# Side-chain preferences of a nanobody designed against a glyoxalase-like protein

The surface covered by the binder lay mainly across β-strands, bordered by loops and part of a helix, and mixed exposed aromatic side chains with polar and charged ones. It belonged to a glyoxalase-like domain-containing protein from a Candidatus Bathyarchaeota archaeon.

Target sequence: MSYRLSDNINIETPNLEEAVQFYSEVLGLRIAEMGNNWAKFDTGKLNLYISRGRTLGPITEFHVEDIEKAKNRLMEKGCTVVRWEGKGKPCYIRDPFGFVFNLWEV

Starting nanobody sequence: QVQLVESGGGLVQAGGSLRLSCAASGFISSSDVYGWYRQAPGKQRELVAAITERGITLYADFVEGRFTISRGNAKNTVYLQMNSLSVEDTAVYYCATVDDGGYKRSKFYWGQGTQVTVSS

Here is the predicted structure of the unmutated complex.
Amino acid sequence: MSYRLSDNINIETPNLEEAVQFYSEVLGLRIAEMGNNWAKFDTGKLNLYISRGRTLGPITEFHVEDIEKAKNRLMEKGCTVVRWEGKGKPCYIRDPFGFVFNLWEV
Amino acid sequence: QVQLVESGGGLVQAGGSLRLSCAASGFISSSDVYGWYRQAPGKQRELVAAITERGITLYADFVEGRFTISRGNAKNTVYLQMNSLSVEDTAVYYCATVDDGGYKRSKFYWGQGTQVTVSS
């Protein structure tokens, strides 16, 4: 079972447009893509996403080959599933230390 | 599928104005957002302005109040009014829309682009 850290980080906020302006205008990040419920900043080192939602993050991402097996193994190791809506959608895991990351099947 | 056609680019002297237009056709199954992007030679494509389905606008920092994005009377038409143009604004300008299915579930559609050239 392999977990590969991706170059994607996501943060969630109910105040998407205001957050995008802050990260762009105050923190100087270049907006690469703007959707209705998310934005992507290409920082040259990683991709920072801001998504509309409840305040949550930063959310790192691990790529796995089999998300069901990966999810189940993490639960055996003391993680909990915070959000799971099926393949092709976020799979948020809280680790035993309280930090949340996303699993993404590749 | 969604098709996008830009128009209104051209050659303009510094300090001048241009209005870009984008007409979209086709079907979007979820919420849409329209954006104007630009790409200068040797640079990465970057967002210039976006307008959401609800009419909320967003501008890149370099716009500095000079450009205005708007929707036309038809929901499938967007404009970019560009004022006080400088040589640094020279680029190919692309209209884009997204069928926004949420984080990592969205599909982008791009126009062919229209050239804007600002002479000093």

Residues were numbered sequentially along each chain, without an antibody numbering scheme. Of the nanobody's binding loops, CDR1 initially met target Gly35 and Asn36, CDR2 covered target Glu17, Val20 and Met34, and CDR3 stretched across target Trp38 and Tyr49 to Glu61. The framework touched the target around Arg30 to Met34.

All structures and changes in binding were computed, and none was measured in the laboratory. Each step was made on, and compared with, the best design so far, called the template.

## 1. Phe108Lys

Phe108 in CDR3, which rested against target Glu33 and Trp38, was replaced with lysine. The modelled interface was essentially unchanged, and the starting design remained the template. The lysine left target Trp38 but stayed against Glu33 and hydrogen-bonded to the Ala32 backbone, so a polar contact may have offset the aromatic one.

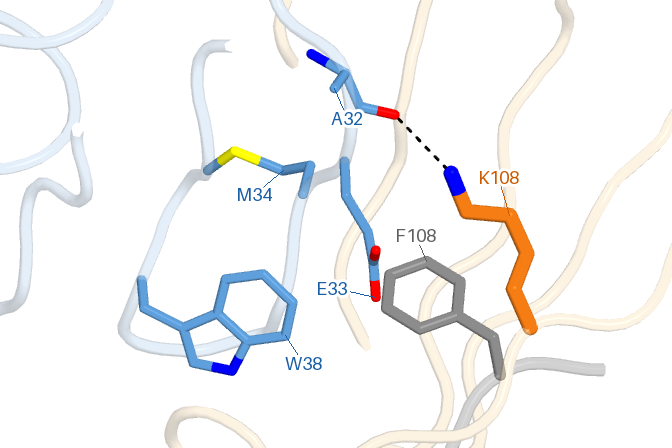
Phe108Lys beside target Ala32, Glu33, Met34 and Trp38, with the old side chain gray, the new one orange and target residues blue. Dashes in these pictures mark polar contacts in a single prediction; only those that persist from model to model count as bonds in the text.

## 2. Leu58His and Asp100Asn

Leu58His altered a CDR2 contact with target Val20 and Met34, while Asp100Asn altered a CDR3 residue hydrogen-bonded to target Trp38 and the backbone of Asn36 and Asn37. The modelled interface deteriorated, and the pair was dropped. The binder could not be placed reliably, leaving no new contacts from which to explain the loss.

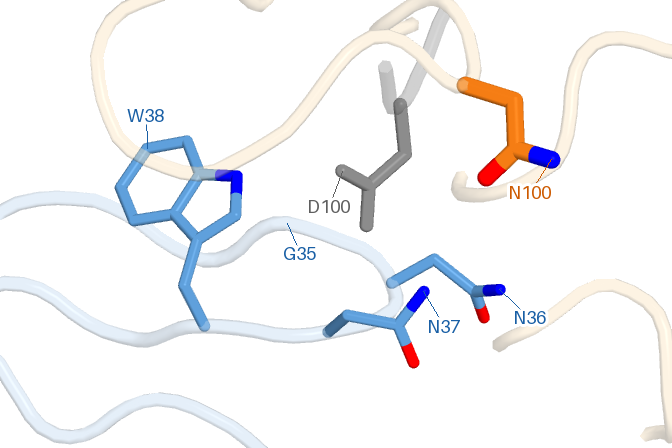
Asp100Asn with target Gly35, Asn36, Asn37 and Trp38.

## 3. Ser106Met

Methionine replaced CDR3 Ser106, which lay against target Trp38 and hydrogen-bonded to it. The mutation was rejected because the modelled interface deteriorated. No dependable binding arrangement emerged, although one possibility was that methionine was too long for the space beside the indole ring.

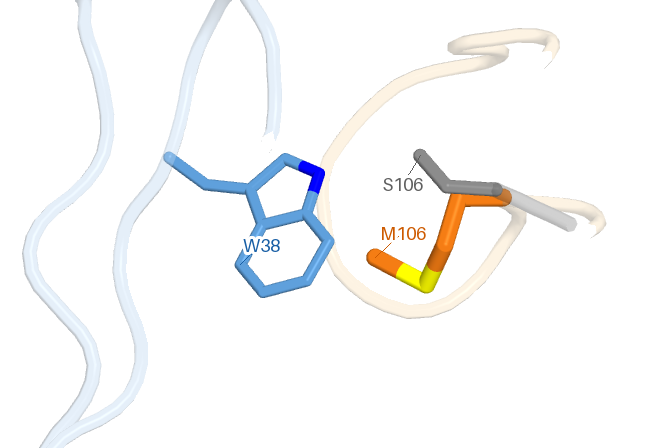
Ser106Met with target Trp38.

## 4. Gly102Ser and Ser106Ala

The same serine beside target Trp38 became alanine, and CDR3 Gly102, which only grazed that ring, became serine. The modelled interface improved, and both mutations entered the template.

Binder Ser102 remained marginal, Ala106 kept the tryptophan contact without a hydrogen bond, and Tyr103 now reached the ring too. A small nonpolar group plausibly suited this aromatic face, but the two mutations were not tested separately.

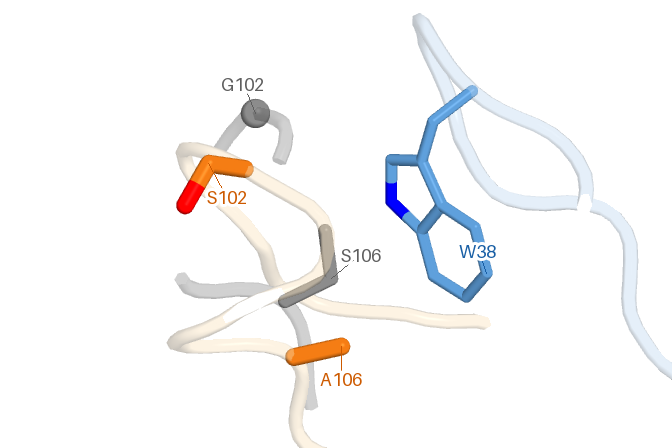
Ser106Ala and Gly102Ser with target Trp38.

## 5. Lys104Arg and Phe108Pro

In CDR3, arginine replaced Lys104, which formed a salt bridge with target Glu61 and touched target Trp104, and proline replaced Phe108 beside target Glu33 and Trp38. The modelled interface deteriorated sharply, so the template stood.

Binder Arg104 lay against target Asn10 and Trp38, binder Arg105 took over the salt bridge, and binder Tyr103 lost its packing. The proline retained only target Glu33. The loop appeared to have rearranged, perhaps because proline restricted its backbone.

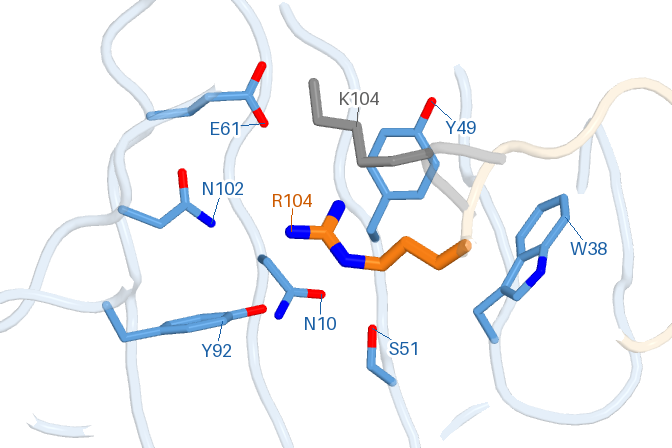
Lys104Arg with target residues including Asn10, Trp38, Tyr49 and Glu61.

## 6. Val33Ala and Leu58Phe

Val33Ala shortened a CDR1 side chain next to target Gly35 and Asn36, and Leu58Phe enlarged one lying on target Glu17, Val20, Gln21 and Met34. This design became the template, as the modelled interface improved.

The phenylalanine kept the leucine's partners and added target Ile31, while the alanine kept its neighbours but lost a backbone hydrogen bond to target Asn36. The ring may have covered the patch between helix and strand more fully, though either mutation could have been responsible.

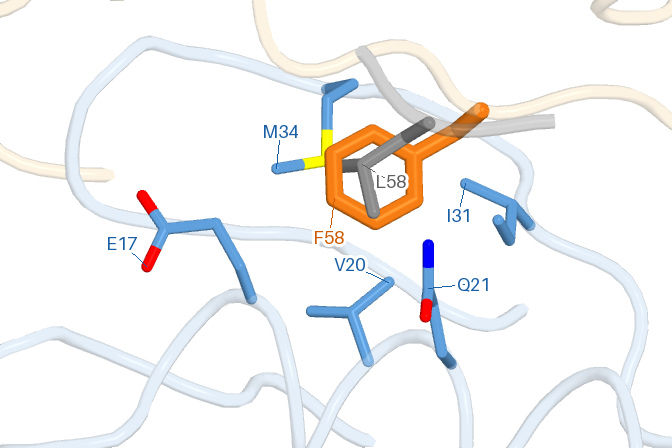
Leu58Phe with target Glu17, Val20, Gln21, Ile31 and Met34.

## 7. Thr52Ile and Lys104Arg

CDR2 Thr52, which scarcely reached target Met34, Gly35 and Asn36, became isoleucine. Binder Lys104, still engaged with target Glu61 and Trp104, became arginine. The modelled interface improved, and both were carried forward.

The isoleucine settled against target Met34, a plausible hydrophobic gain, and the arginine preserved the lysine's contacts, including the salt bridge. Their shares were unresolved, but arginine was evidently tolerated, which cast suspicion on the proline in step 5.

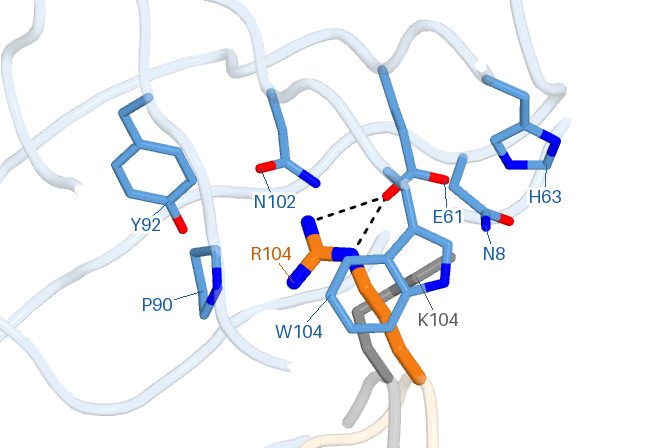
Lys104Arg with target residues including Glu61, His63 and Trp104.

## 8. Asp100Gln and Arg104Val

Glutamine replaced binder Asp100, the hydrogen-bond partner of target Asn36, Asn37 and Trp38, and valine replaced binder Arg104 at target Glu61 and Trp104. A large deterioration of the modelled interface followed, and neither was kept. The glutamine found no stable partner, and the valine touched only target Trp104. Loss of the salt bridge, the hydrogen bonds or both was the likely cause.

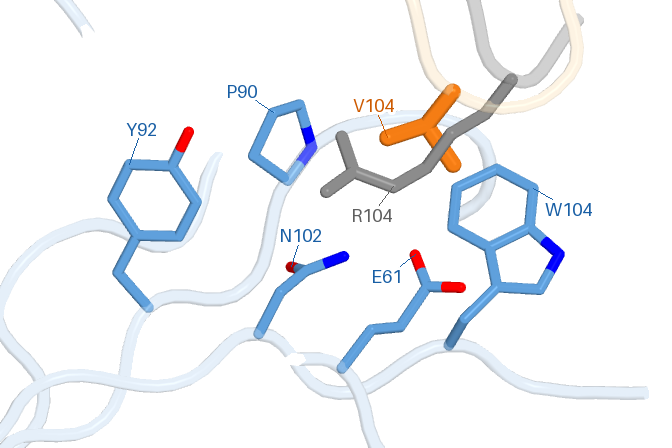
Arg104Val with target residues including Glu61, Tyr92 and Trp104.

## 9. Phe108Lys

Phe108Lys was repeated on the current template, where the ring still met target Glu33 and Trp38. The modelled interface deteriorated, and phenylalanine stayed. The lysine formed a salt bridge with target Glu33 but gave up Trp38. Since the same mutation had been neutral in step 1, the value of the aromatic contact seemed to depend on the rest of the interface.

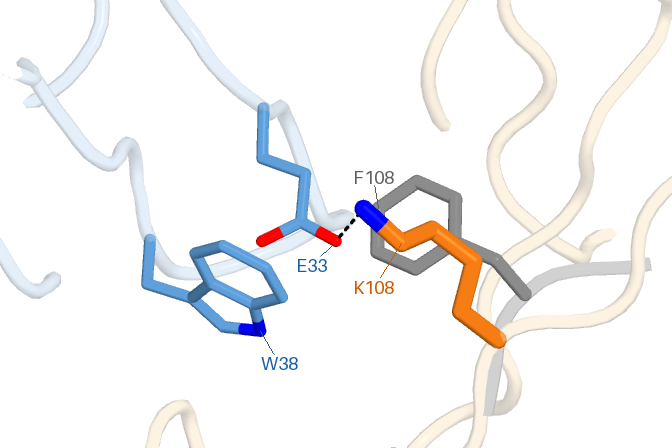
Phe108Lys with target Glu33 and Trp38.

## 10. Glu53Ser

Serine replaced CDR2 Glu53, which touched target Asn36 and hydrogen-bonded to it through the binder's backbone. The modelled interface held about level, and the template was retained. The serine kept that bond and added one from its side chain, suggesting that extra polar contact here was worth little.

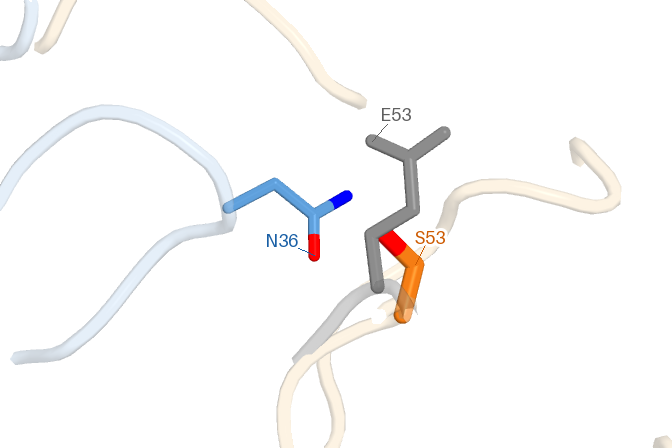
Glu53Ser with target Asn36.

## 11. Arg105Asp

Arg105Asp reversed the charge of a CDR3 residue that merely brushed target Gly88. The modelled interface improved, and the aspartate joined the template.

It formed a salt bridge with target Lys89, while binder Ser102 gained contact with target Pro90 and binder Asp100 gained a hydrogen bond to target Asn36. The benefit belonged to this mutation alone and probably arose from placing a negative charge, instead of a positive one, near the target's lysine.

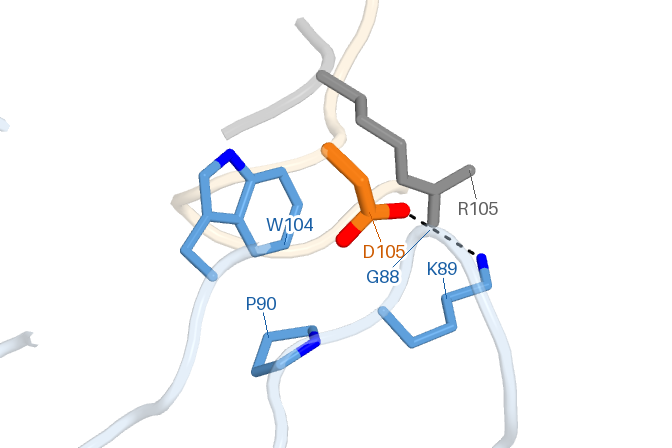
Arg105Asp with target Gly88, Lys89, Pro90 and Trp104.

## 12. Arg104Pro and Asp105Gly

Binder Arg104 and Asp105, paired respectively with target Glu61 and Lys89, became proline and glycine. The modelled interface deteriorated severely, and the variant was discarded. The proline still touched target Glu61 and Trp104, and the glycine skimmed the latter, but neither could form a salt bridge. Proximity apparently could not replace charge pairing, although altered backbone flexibility may also have mattered.

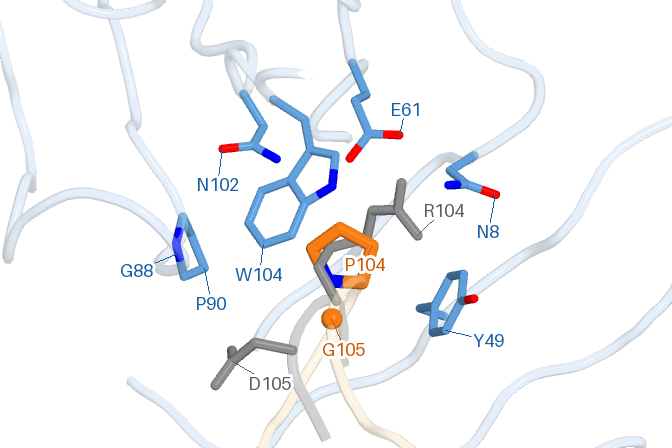
Arg104Pro and Asp105Gly with target residues including Glu61, Gly88 and Trp104.

## 13. Ser31Asp and Phe108Asp

Aspartate replaced both CDR1 Ser31, whose backbone hydrogen-bonded to target Asn36, and binder Phe108, which met target Glu33 and Trp38. The modelled interface deteriorated, leaving the template as it was. The backbone bond survived, whereas binder Asp108 lost target Trp38 and sat close to the like charge of Glu33. Repulsion and lost aromatic packing offered the simplest explanation.

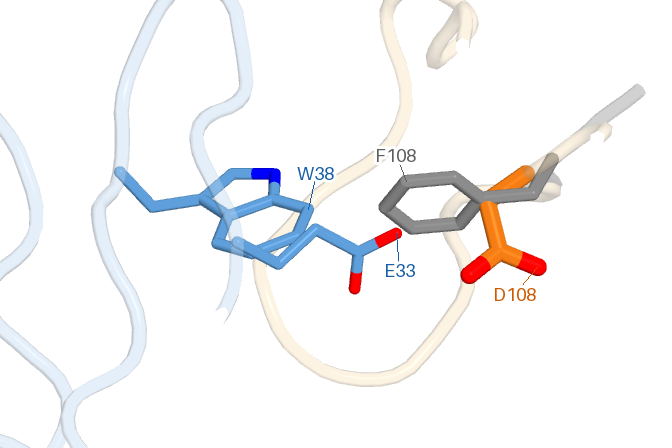
Phe108Asp with target Glu33 and Trp38.

## 14. Glu53Asp and Ser102Gly

Glu53Asp shortened a residue whose backbone bonded to target Asn36, and Ser102Gly removed a side chain touching target Pro90. There was no appreciable change in the modelled interface, and neither was adopted. The aspartate maintained the bond, while the glycine only grazed target Trp38. Unless opposing effects cancelled, neither replaced side chain contributed much.

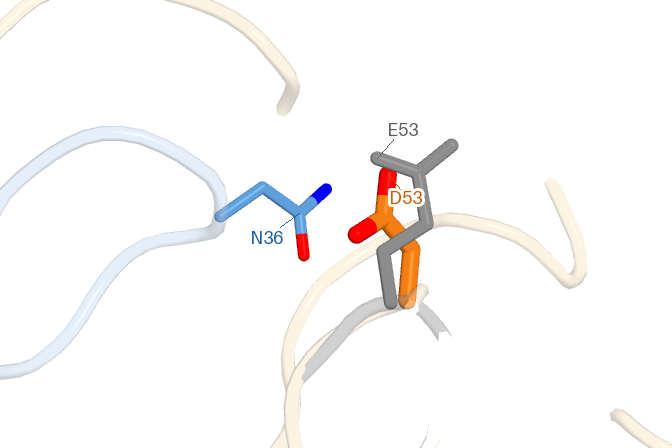
Glu53Asp with target Asn36.

## 15. Ile52Phe and Phe58Met

In CDR2, phenylalanine replaced Ile52 at target Met34 and Asn36, and methionine replaced Phe58 at target Glu17, Val20, Gln21 and Met34. With this pair the modelled interface deteriorated, and it was set aside.

Binder Phe52 kept the same partners, but Met58 lost target Gln21, and the backbones of binder Ser31 and Glu53 released target Asn36. Added bulk may have displaced the loops, or the flexible methionine may have covered the helix less well.

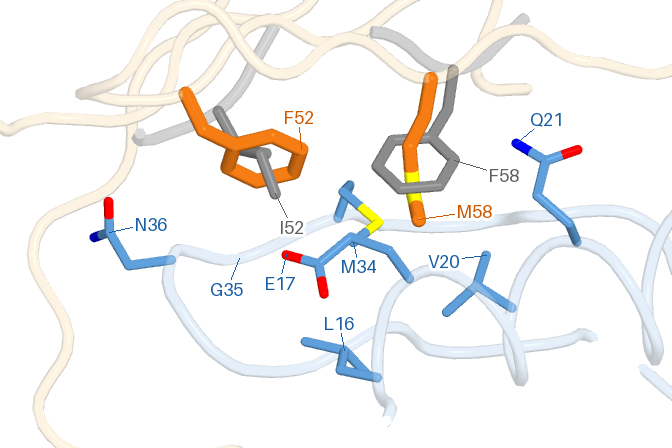
Phe58Met and Ile52Phe with target residues including Glu17, Val20, Gln21, Met34 and Asn36.

## 16. Phe58Asn and Ser102Asn

Asparagine was placed at binder Phe58, which spanned the target helix and Met34, and at binder Ser102, beside target Pro90. The modelled interface deteriorated, and neither mutation was retained. Binder Asn102 still met the proline, but binder Asn58 touched only target Met34, which binder Ile52 no longer reached. A short polar side chain probably could not bridge helix and strand.

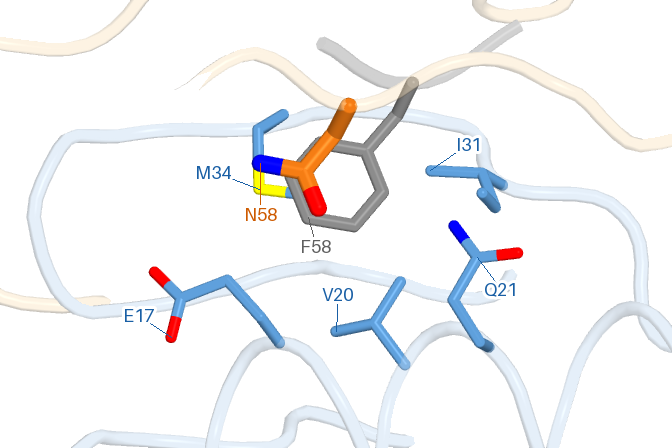
Phe58Asn with target Glu17, Val20, Gln21, Ile31 and Met34.

## 17. Ile52Pro and Arg104Leu

Ile52Pro changed the contact with target Met34 and Asn36, and Arg104Leu changed that with target Glu61 and Trp104. The deterioration in the modelled interface was large, and the template stayed. The proline hardly reached target Asn36, while the leucine lay against target Pro90 and Trp104. Hydrophobic packing in CDR2 and the salt bridge to Glu61 had vanished together, and either loss might have dominated.

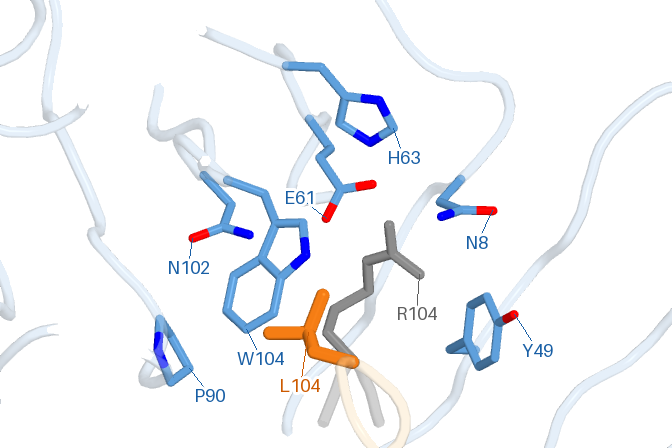
Arg104Leu with target residues including Glu61, Pro90 and Trp104.

## 18. Ala33Arg and Asp105Asn

Binder Ala33, against target Gly35 and Asn36, became arginine, and binder Asp105, paired with target Lys89, became asparagine. The modelled interface deteriorated greatly, and both were rejected.

The arginine lost target Gly35, and the asparagine exchanged the salt bridge for a hydrogen bond to the backbone of target Gly88. Binder Ser31 and Asp100 also lost hydrogen bonds to target Asn36, so crowding there may have compounded the missing charge.

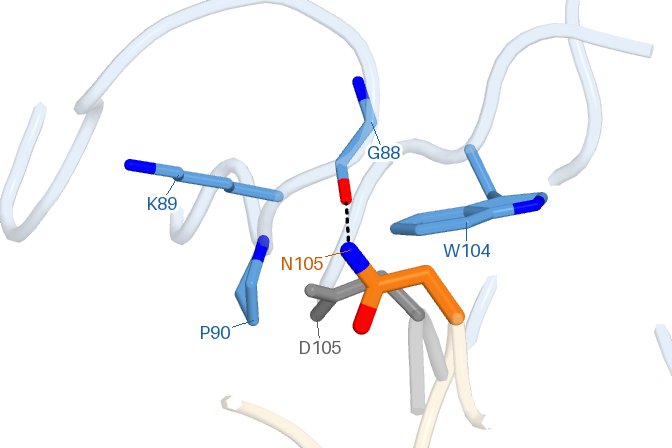
Asp105Asn with target Gly88, Lys89, Pro90 and Trp104.

## 19. Ile52Thr and Arg104Ser

Binder Ile52, on target Met34 and Asn36, reverted to threonine, while serine replaced binder Arg104 at target Glu61 and Trp104. The modelled interface deteriorated steeply, and the pair was not kept. The threonine retained only target Asn36, and the serine only target Trp104. Every uncharged replacement at binder position 104 had accompanied a large loss, which implicated the salt bridge, although none was tested alone.

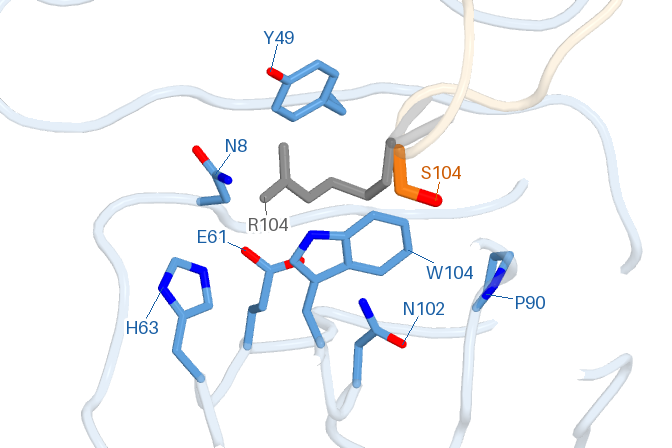
Arg104Ser with target residues including Tyr49, Glu61 and Trp104.

## The final design and the target's preferences

The best design was the template established in step 11, carrying Val33Ala, Thr52Ile, Leu58Phe, Gly102Ser, Lys104Arg, Arg105Asp and Ser106Ala. Its interface was modelled with confidence and was greatly improved over the starting one.

Final nanobody sequence: QVQLVESGGGLVQAGGSLRLSCAASGFISSSDAYGWYRQAPGKQRELVAAIIERGITFYADFVEGRFTISRGNAKNTVYLQMNSLSVEDTAVYYCATVDDGSYRDAKFYWGQGTQVTVSS

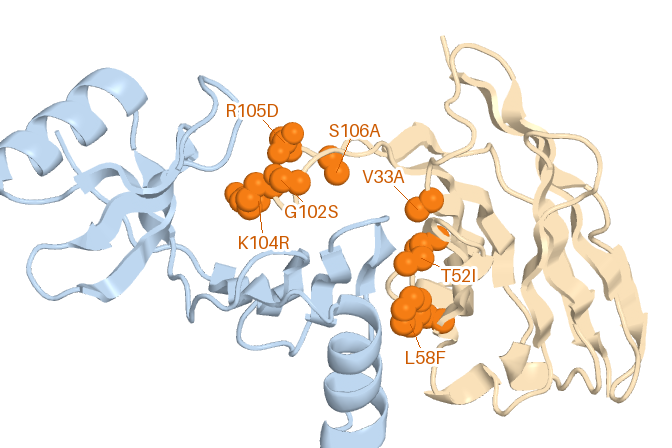
The final complex, with the target pale blue, the binder pale orange and side chains that differ from the start as orange spheres.

The predictions favored complementary charges in CDR3: a long positive side chain at binder position 104 for target Glu61, and aspartate at 105 for target Lys89. Around target Trp38 they favored binder Tyr103, a small residue at 106 and phenylalanine at 108, with binder Asp100 hydrogen-bonding to nearby target Asn36. The preferred designs also covered target Met34 and the adjacent helix with binder Ile52 and Phe58, and kept binder position 33 small beside target Gly35. Binder positions 53 and 102 appeared more permissive.

Many of these preferences rested on paired mutations. Within that limit, the predictions argued against uncharged residues at binder positions 104 and 105, long side chains at 33 and 106, polar ones at 58, proline at 52, 104 or 108, and a negative charge facing target Glu33.